The starting design is a 90-residue minibinder of helices and strands, and it has no convincing predicted position on its target, a MerR family transcriptional regulator from Arachidicoccus.

Starting binder: HSEEELIKKIYELTDELEELFKKFNVRIFLIKVSNREERREFKSLRELVEFILERYGNIEVRTFSGGYPFLLRKKKDGEIYIVEIELEPQ

Target: MDAEVDLISIPPDEELYKKQYYSISIVAKWFRVNNSLLRFWENEFKILKPKKNKKGDRFFRPEDVKNLQIIYYLLRQKKLTISGAIKHLKAHKENTEVNLQIIHSLNNFKSFLLELKTNTEK

The two are predicted to dock like this:
Amino acid sequence: MDAEVDLISIPPDEELYKKQYYSISIVAKWFRVNNSLLRFWENEFKILKPKKNKKGDRFFRPEDVKNLQIIYYLLRQKKLTISGAIKHLKAHKENTEVNLQIIHSLNNFKSFLLELKTNTEK
Amino acid sequence: HSEEELIKKIYELTDELEELFKKFNVRIFLIKVSNREERREFKSLRELVEFILERYGNIEVRTFSGGYPFLLRKKKDGEIYIVEIELEPQ
């Protein structure tokens, strides 16, 4: 139910990006899950790349926390299987990268045409 | 940004470019890099954009010096495409 989503307490981006690393315990508290579930998700989802110290302690970057939000949404709200969520993330990332590249190219071409228009003696 | 919002922005930019294209005679080609004789002409930028969006996969987009931006599309099989846009005033 949506009530479980309302209970997670992730800092807004302005605060989240103030630190480079967060411990697994802090992140688990934000998502209201235990540490073992986050370790399980780390093993299943390649987009999670927390840093590990020589003792094996995990430190999550802000980017990892944002990716956890997406994973949490797919598994807990959309009720996808692990395999379904992995497939969704792969397809979504590829489509997003393509769409952004198309936008960049269209903007570059627009700028070219505007410069050509101003430099043309017509 | 949702996928829907990005696609909406793509079509908005496409429409803006089509408006700018009215001052030119425009020819639009998609060319396979591995076999440059394999080329397809599109009647409009919108048709090209719709074709690209239908074929999900890796795309590499490059702007070349000399003022002709090119769209490079890379399919899952590793094929690379170039977009060529020919402009003539009038």
């Amino acid at each position: 139910m949506d009530a479980e989503v309302d209970l997670i307490s992730i800092p807004p981006d302005e605060e989240l990006y103030k630190k480079q690393y967060y411990s697994i315990s802090i992140v688990a508290k934000w998502f209201r899950v235990n540490n073992s579930l986050l370790r399980f998700w780390e093993n299943e989802f390649k987009i999670l790349k927390p840093k590990k110290n020589k003792k094996g302690d995990r430190f999550f970057r802000p980017e990892d926390v944002k990716n956890l939000q997406i994973i949490y949404y797919l598994l807990r709200q959309k009720k996808l299987t692990i395999s379904g969520a992995i497939k969704h993330l792969k397809a979504h990332k590829e489509n997003t990268e393509v769409n952004l590249q198309i936008i960049h190219s269209l903007n570059n071409f627009k700028s070219f045409l505007l410069e050509l228009k101003t430099n043309t003696e017509k | 940004h949702s996928e829907e919002e990005l696609i909406k922005k793509i079509y908005e930019l496409t429409d803006e470019l089509e408006e700018l294209f009215k001052k030119f005679n425009v020819r639009i080609f998609l060319i396979k890099v591995s076999n440059r004789e394999e080329r397809r002409e599109f009647k409009s930028l919108r048709e090209l954009v719709e074709f690209i969006l239908e074929r999900y996969g890796n795309i590499e987009v490059r702007t070349f010096s000399g003022g002709y931006p090119f769209l490079l599309r890379k399919k899952k099989d590793g094929e690379i495409y170039i977009v060529e846009i020919e402009l003539e005033p009038q």

Every structure and effect here is computed, and none has been confirmed by experiment. Target residues are always labelled as such, and the rest are the binder's. The parent is the best design so far.

With L45Y in helix 2 and L71M in strand 4, the binder is expected to bind less tightly. Neither version settles on the target, so contacts cannot explain why. The starting design remains the parent.

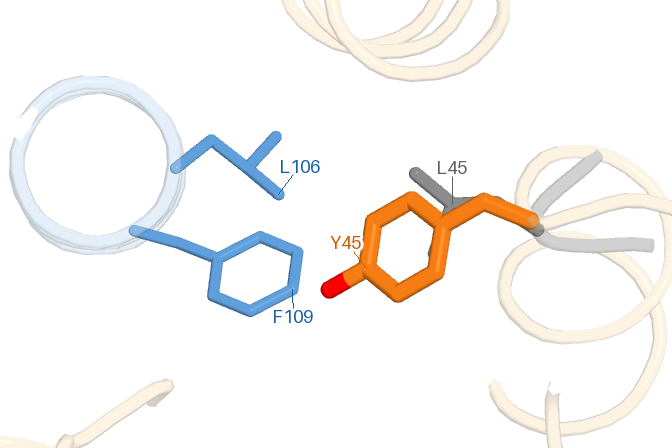
L45Y near target L106 and F109, with the old binder laid onto the new pose (old side chain gray, new orange, target blue). These views use one predicted model apiece and draw its polar contacts as dashes; the text goes by what most predictions agree on, which may be fewer bonds.

As for F21L in helix 1 and G67P in a loop, the binder ends up binding far better in the prediction. It now docks, with L21 against target F109 and L113 and P67 against target F112. Leucine may fit this hydrophobic helix face better than phenylalanine, and proline may stiffen the loop, but their effects cannot be separated. Both carry forward.

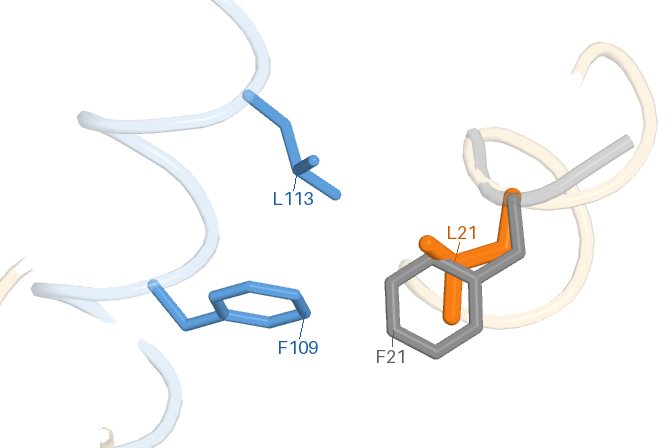
F21L with target F109 and L113.

Compared with the parent, I52V, Y56Q and P69N produce looser predicted binding. V52 still meets target I102. Y56 in helix 2 lies against target N95, V98 and N99, hydrogen bonding to the last, whereas glutamine finds no lasting partner. N69 gives up proline's contacts with target S105 and F109. Either loss could matter, and the parent stays.

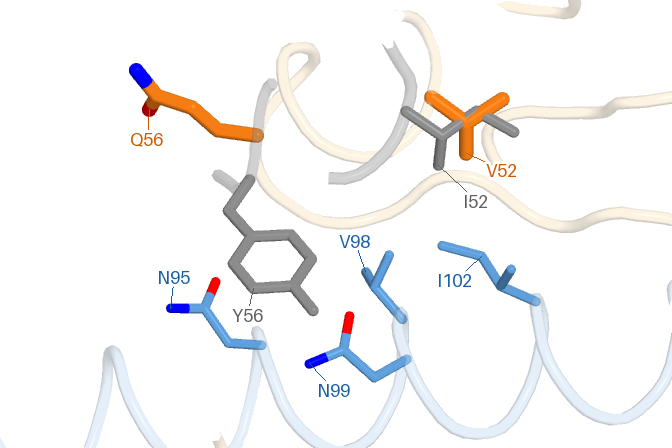
Y56Q and I52V with target N95, V98, N99 and I102.

Predicted affinity with K9E, Y56R and F64L improves over the parent. E9 rests on target I103 as lysine does. Arginine, long and rich in donors, preserves tyrosine's hydrogen bond to target N99 and its packing on target N95 and V98. Loop position 64 goes from grazing target N108 to bonding it through the backbone. All three are kept, with no single cause evident.

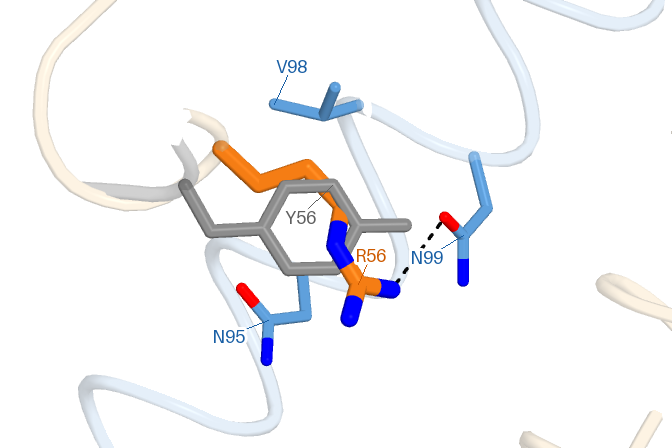
Y56R with target N95, V98 and N99.

The binder is altered by E5D and L13E in helix 1, and its predicted grip loosens sharply, leaving no reliable docking. E5 has no stable contact in the parent, while L13 sits on target I103, L106 and N107. A charge in that largely greasy patch is the likelier cause. Neither mutation is kept.

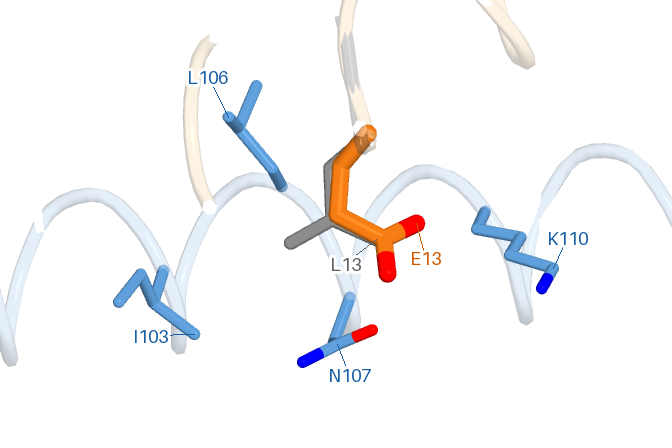
L13E laid onto the earlier design's pose, with target I103, L106, N107 and K110.

With E9M, I10N and V61Y, the binder is expected to bind less tightly. M9 stays on target I103, N10 adds hydrogen bonds to target N99 and I103, and Y61 in strand 3 bonds to target S105. However, R56 loses its bond to target N99. The new polar contacts may not repay the cost of removing water from an asparagine in isoleucine's place. The parent stays.

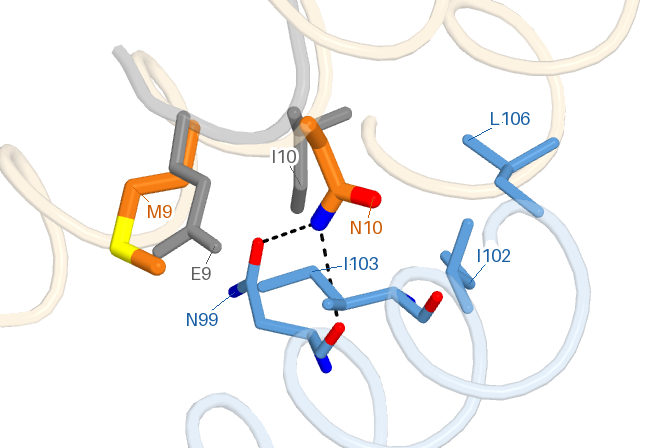
I10N and E9M with target N99, I102, I103 and L106.

As for L13I, L64F and I85V, the modelled binder ends up binding about as well as before. I13 loses target N107 but holds target I103 and L106, F64 retains the backbone bond to target N108, and V85 in strand 5 still meets target F109. These swaps preserve hydrophobic character, and none is adopted.

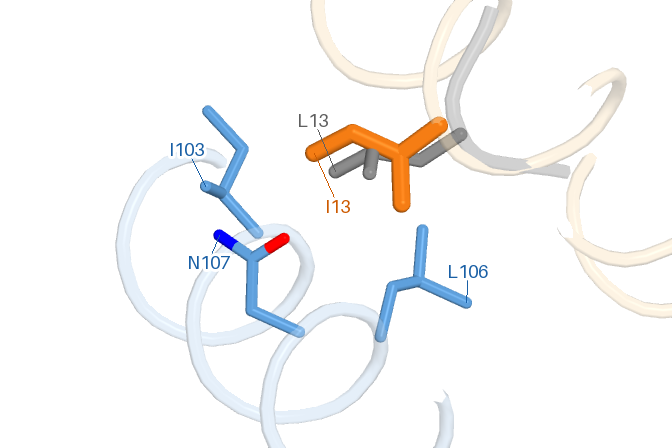
L13I with target I103, L106 and N107.

Against the parent, F24L, I52L, T63I and I85Y produce much looser predicted binding. T63 in strand 3 hydrogen bonds to target Q101 and S105, while isoleucine, lacking the hydroxyl, lands on target F109 in a shifted pose. L24 reaches target L113, but L52 only brushes target I102 and Y85 leaves target F109. No single mutation can be blamed, and all are dropped.

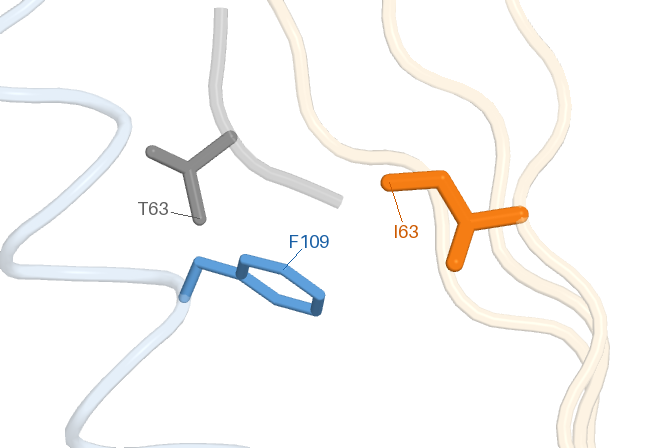
T63I with target F109, the old binder laid onto the new pose.

Predicted affinity with E5D and T63P shows no real departure from the parent, which stays. Position 5 remains unengaged. P63 lies against target Q101, H104 and S105 without threonine's hydrogen bonds, suggesting that those are dispensable. Tolerance of D5 also points to L13E as the cause of the earlier undocking.

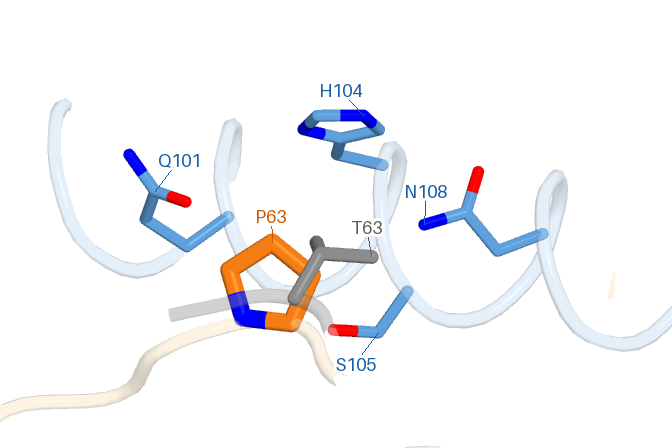
T63P with target Q101, H104, S105 and N108.

The binder is altered by S2I, Y68L, F70L and K75R, and its predicted grip tightens. Previously idle positions gain hydrophobic partners: I2, at the start of helix 1, nestles against target L74, L80 and H88, and loop residue L68 meets target F109. E3 also engages target H88 and H92. These gains plausibly outweigh position 70 leaving target I102 and L106 and position 75 losing its salt bridge to target E94. This mutant becomes the parent.

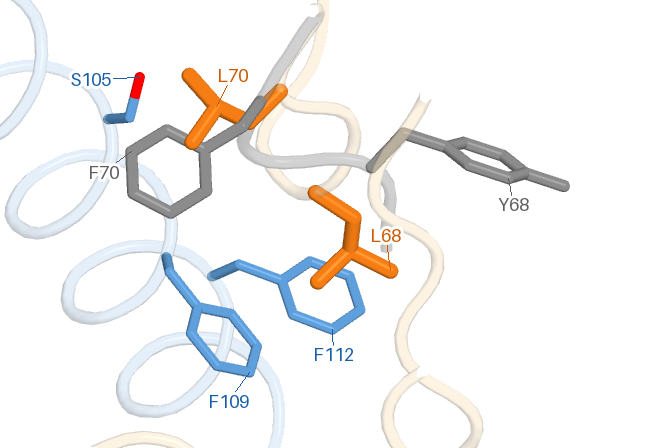
F70L and Y68L with target S105, F109 and F112, the old binder laid onto the new pose.

With L13E, T63P, G66D and P69E, the binder is expected to bind less tightly. E13 forms a salt bridge to target K110 but loses leucine's packing on target I103 and N107, apparently a poor trade. P63 touches target Q101. Neither new loop acid finds a partner, though both could alter the loop's shape. The parent stays.

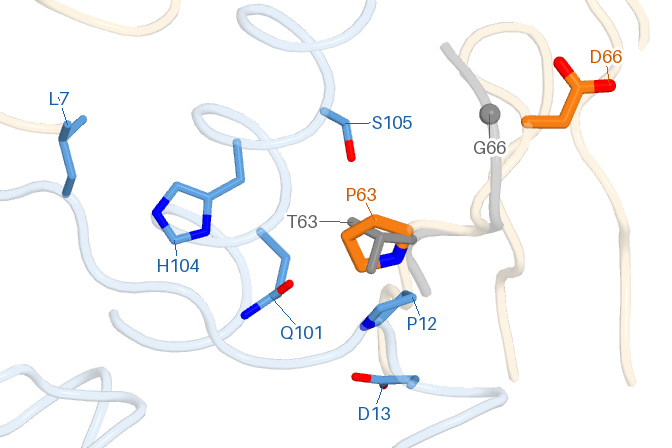
T63P and G66D with target L7, P12, D13, Q101, H104 and S105.

As for I10T, L20Q, V49L and L64K, the binder ends up binding far worse in the model. In the parent, I10 sits on target N99, I102 and I103, and L20 on target L113 and L114. Their polar replacements only skim the surface, and the binder shifts. L49 gains target I102, while K64 has no lasting contact. Lost hydrophobic packing along helix 1 is a likely cause, and nothing carries forward.

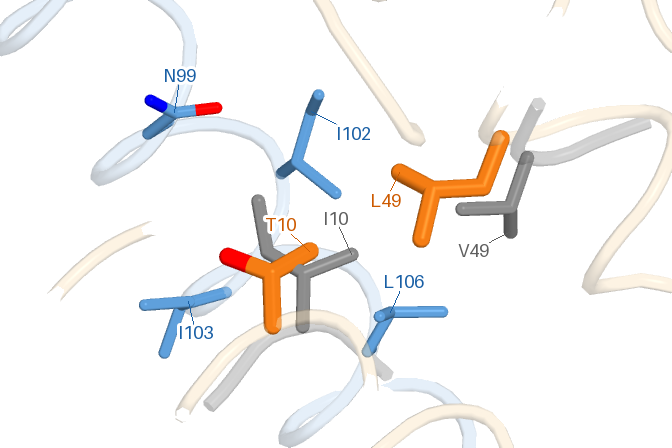
I10T and V49L with target N99, I102, I103 and L106.

Relative to the parent, E5D, V49A, E50D and L53R produce tighter predicted binding. Where L53 in helix 2 hardly reaches the target, arginine lies along target I102 and hydrogen bonds to target N99, while R56 switches its bond to target N95. Small A49 may leave room for this. D5 preserves the parent's salt bridge to target K78, and position 50 remains unengaged. All four are kept.

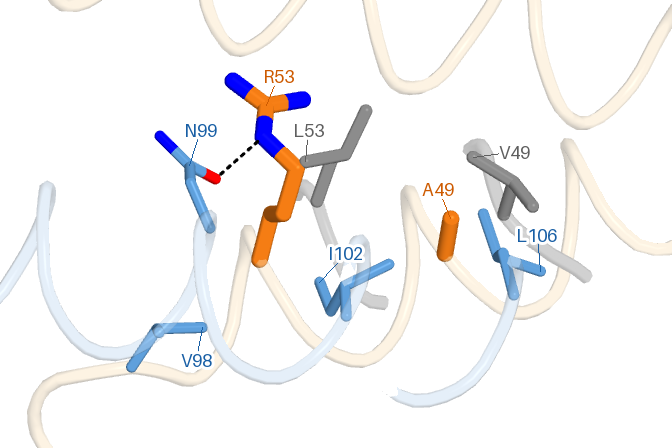
L53R and V49A with target V98, N99, I102 and L106.

Predicted affinity with I10L, L68I and I85S declines from the parent. L10 loses target N99, I68 gives up leucine's hold on target S105, L106 and F109, and S85 loses a marginal contact as the pose moves. Side-chain branching may therefore matter even at similar hydrophobicity. The mutant is set aside.

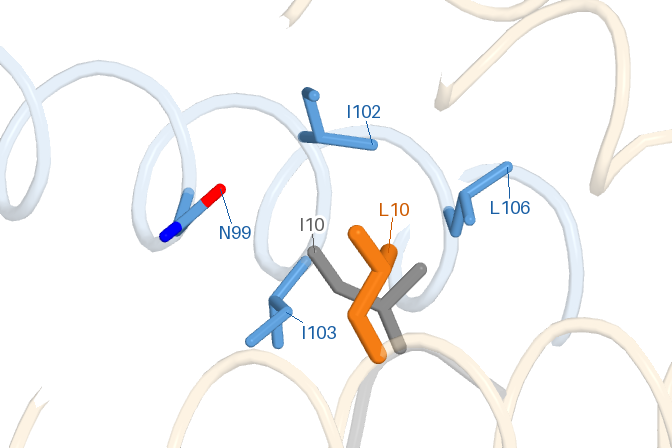
I10L with target N99, I102, I103 and L106.

The binder is altered by E16R and S65K, and its predicted grip stays about as it was. Position 16 in helix 1 loses its salt bridge to target K110, while loop residue K65 gains one to target E15. The two may cancel, and the parent is retained.

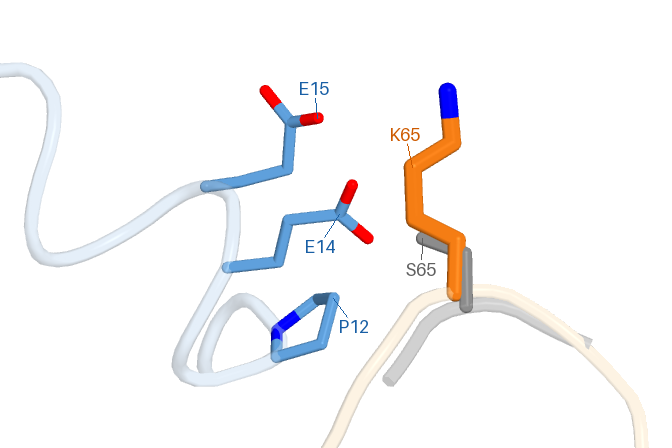
S65K with target P12, E14 and E15.

With D5A, R56I and I85D, the binder is expected to bind far less tightly. Alanine cannot form the salt bridge to target K78, and I56 keeps target V98 but loses the hydrogen bond to target N95. D85 puts a charge where isoleucine brushes target F109. Any of these could contribute, and all are discarded.

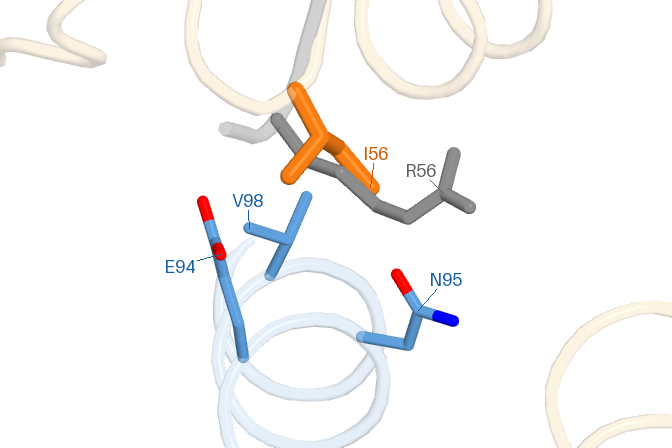
R56I with target E94, N95 and V98.

As for L6I and R56H, the binder ends up with about the same predicted affinity. I6 keeps target Y73 and N99 but loses target T96, L100 and I103. H56 rests on target E94, N95 and V98 without arginine's hydrogen bond. New bonds from E9 to target Y73 and K78 may compensate. The parent stays.

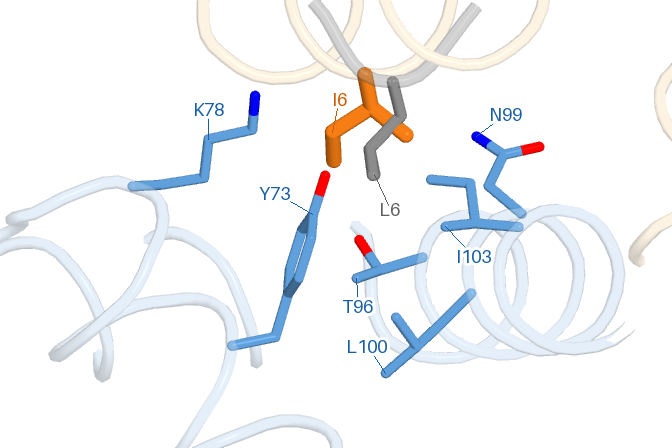
L6I with target Y73, K78, T96, N99, L100 and I103.

Compared with the parent, L13F, A49L and R56H produce much looser predicted binding. F13 trades target I103 for target K110, L49 still only grazes target I102, and H56 disengages. Since histidine is tolerated in the previous mutant, added bulk at 13 or 49 is the stronger suspect. None is kept.

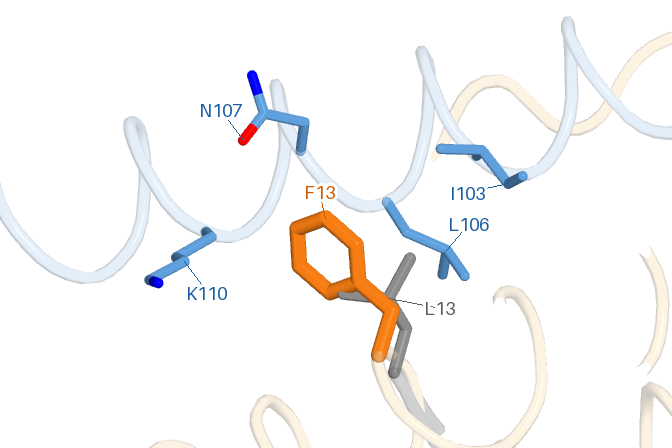
L13F with target I103, L106, N107 and K110.

Predicted affinity with I2Y, D5S and L64F falls far below the parent's. Y2 keeps target H88 but loses target L74 and L80, perhaps because a flat ring fits them poorly. S5 replaces the salt bridge to target K78 with a hydrogen bond, and F64 leaves target E14. These mutations are dropped.

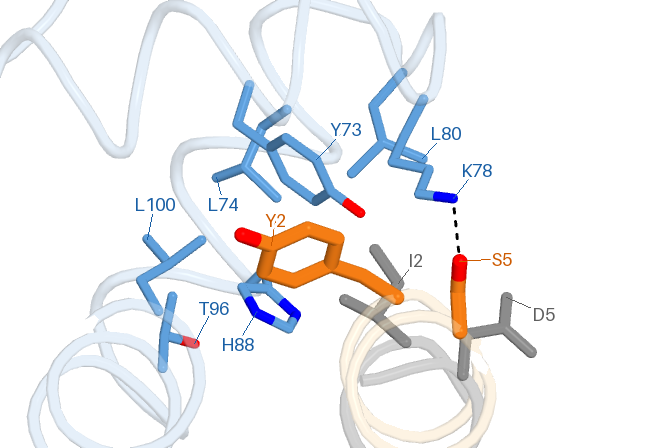
I2Y and D5S with target Y73, L74, K78, L80, H88, T96 and L100.

The best design overall is the parent formed by E5D, V49A, E50D and L53R, which also carries S2I, K9E, F21L, Y56R, F64L, G67P, Y68L, F70L and K75R. It has a confidently modelled interface and is predicted to bind far better than the start.

Final binder: HIEEDLIKEIYELTDELEELLKKFNVRIFLIKVSNREERREFKSLRELADFIRERRGNIEVRTLSGPLPLLLRKRKDGEIYIVEIELEPQ

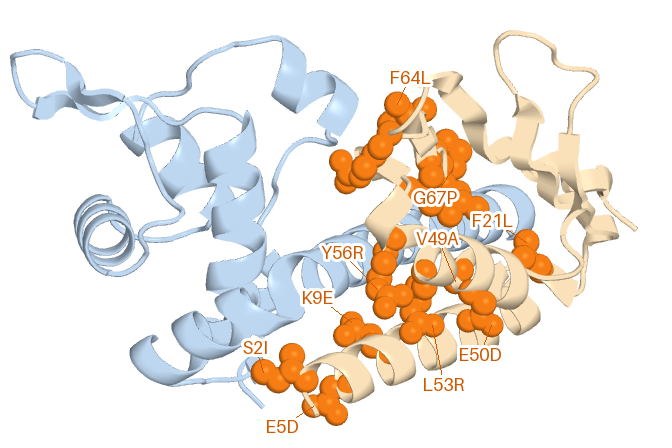
The final complex, with the target pale blue, the binder pale orange and side chains that differ from the start as orange spheres.

The predictions favor an aliphatic stripe on helix 1 (L6, I10, L13, L17, L20 and L21) laid along the target helix bearing I102, I103, L106, F109 and L113. I2 extends that stripe onto target L74 and L80, while P67 and L68 cover target F112 and F109. At the polar edge, they favor an acid at position 5 facing target K78, and arginines at 53 and 56 that both pack and reach target N99 and N95, although histidine can serve at 56.

Because the mutations come in groups, the warnings are inferences. The predictions argue against polar or charged residues at 10, 13 and 20, aromatic rings at 2 and 13, and leucine at 49, and they favor keeping leucine at 68 and isoleucine or valine at 85. Mutants that gain a hydrogen bond or salt bridge by giving up a hydrophobic residue in the stripe are still expected to bind more weakly.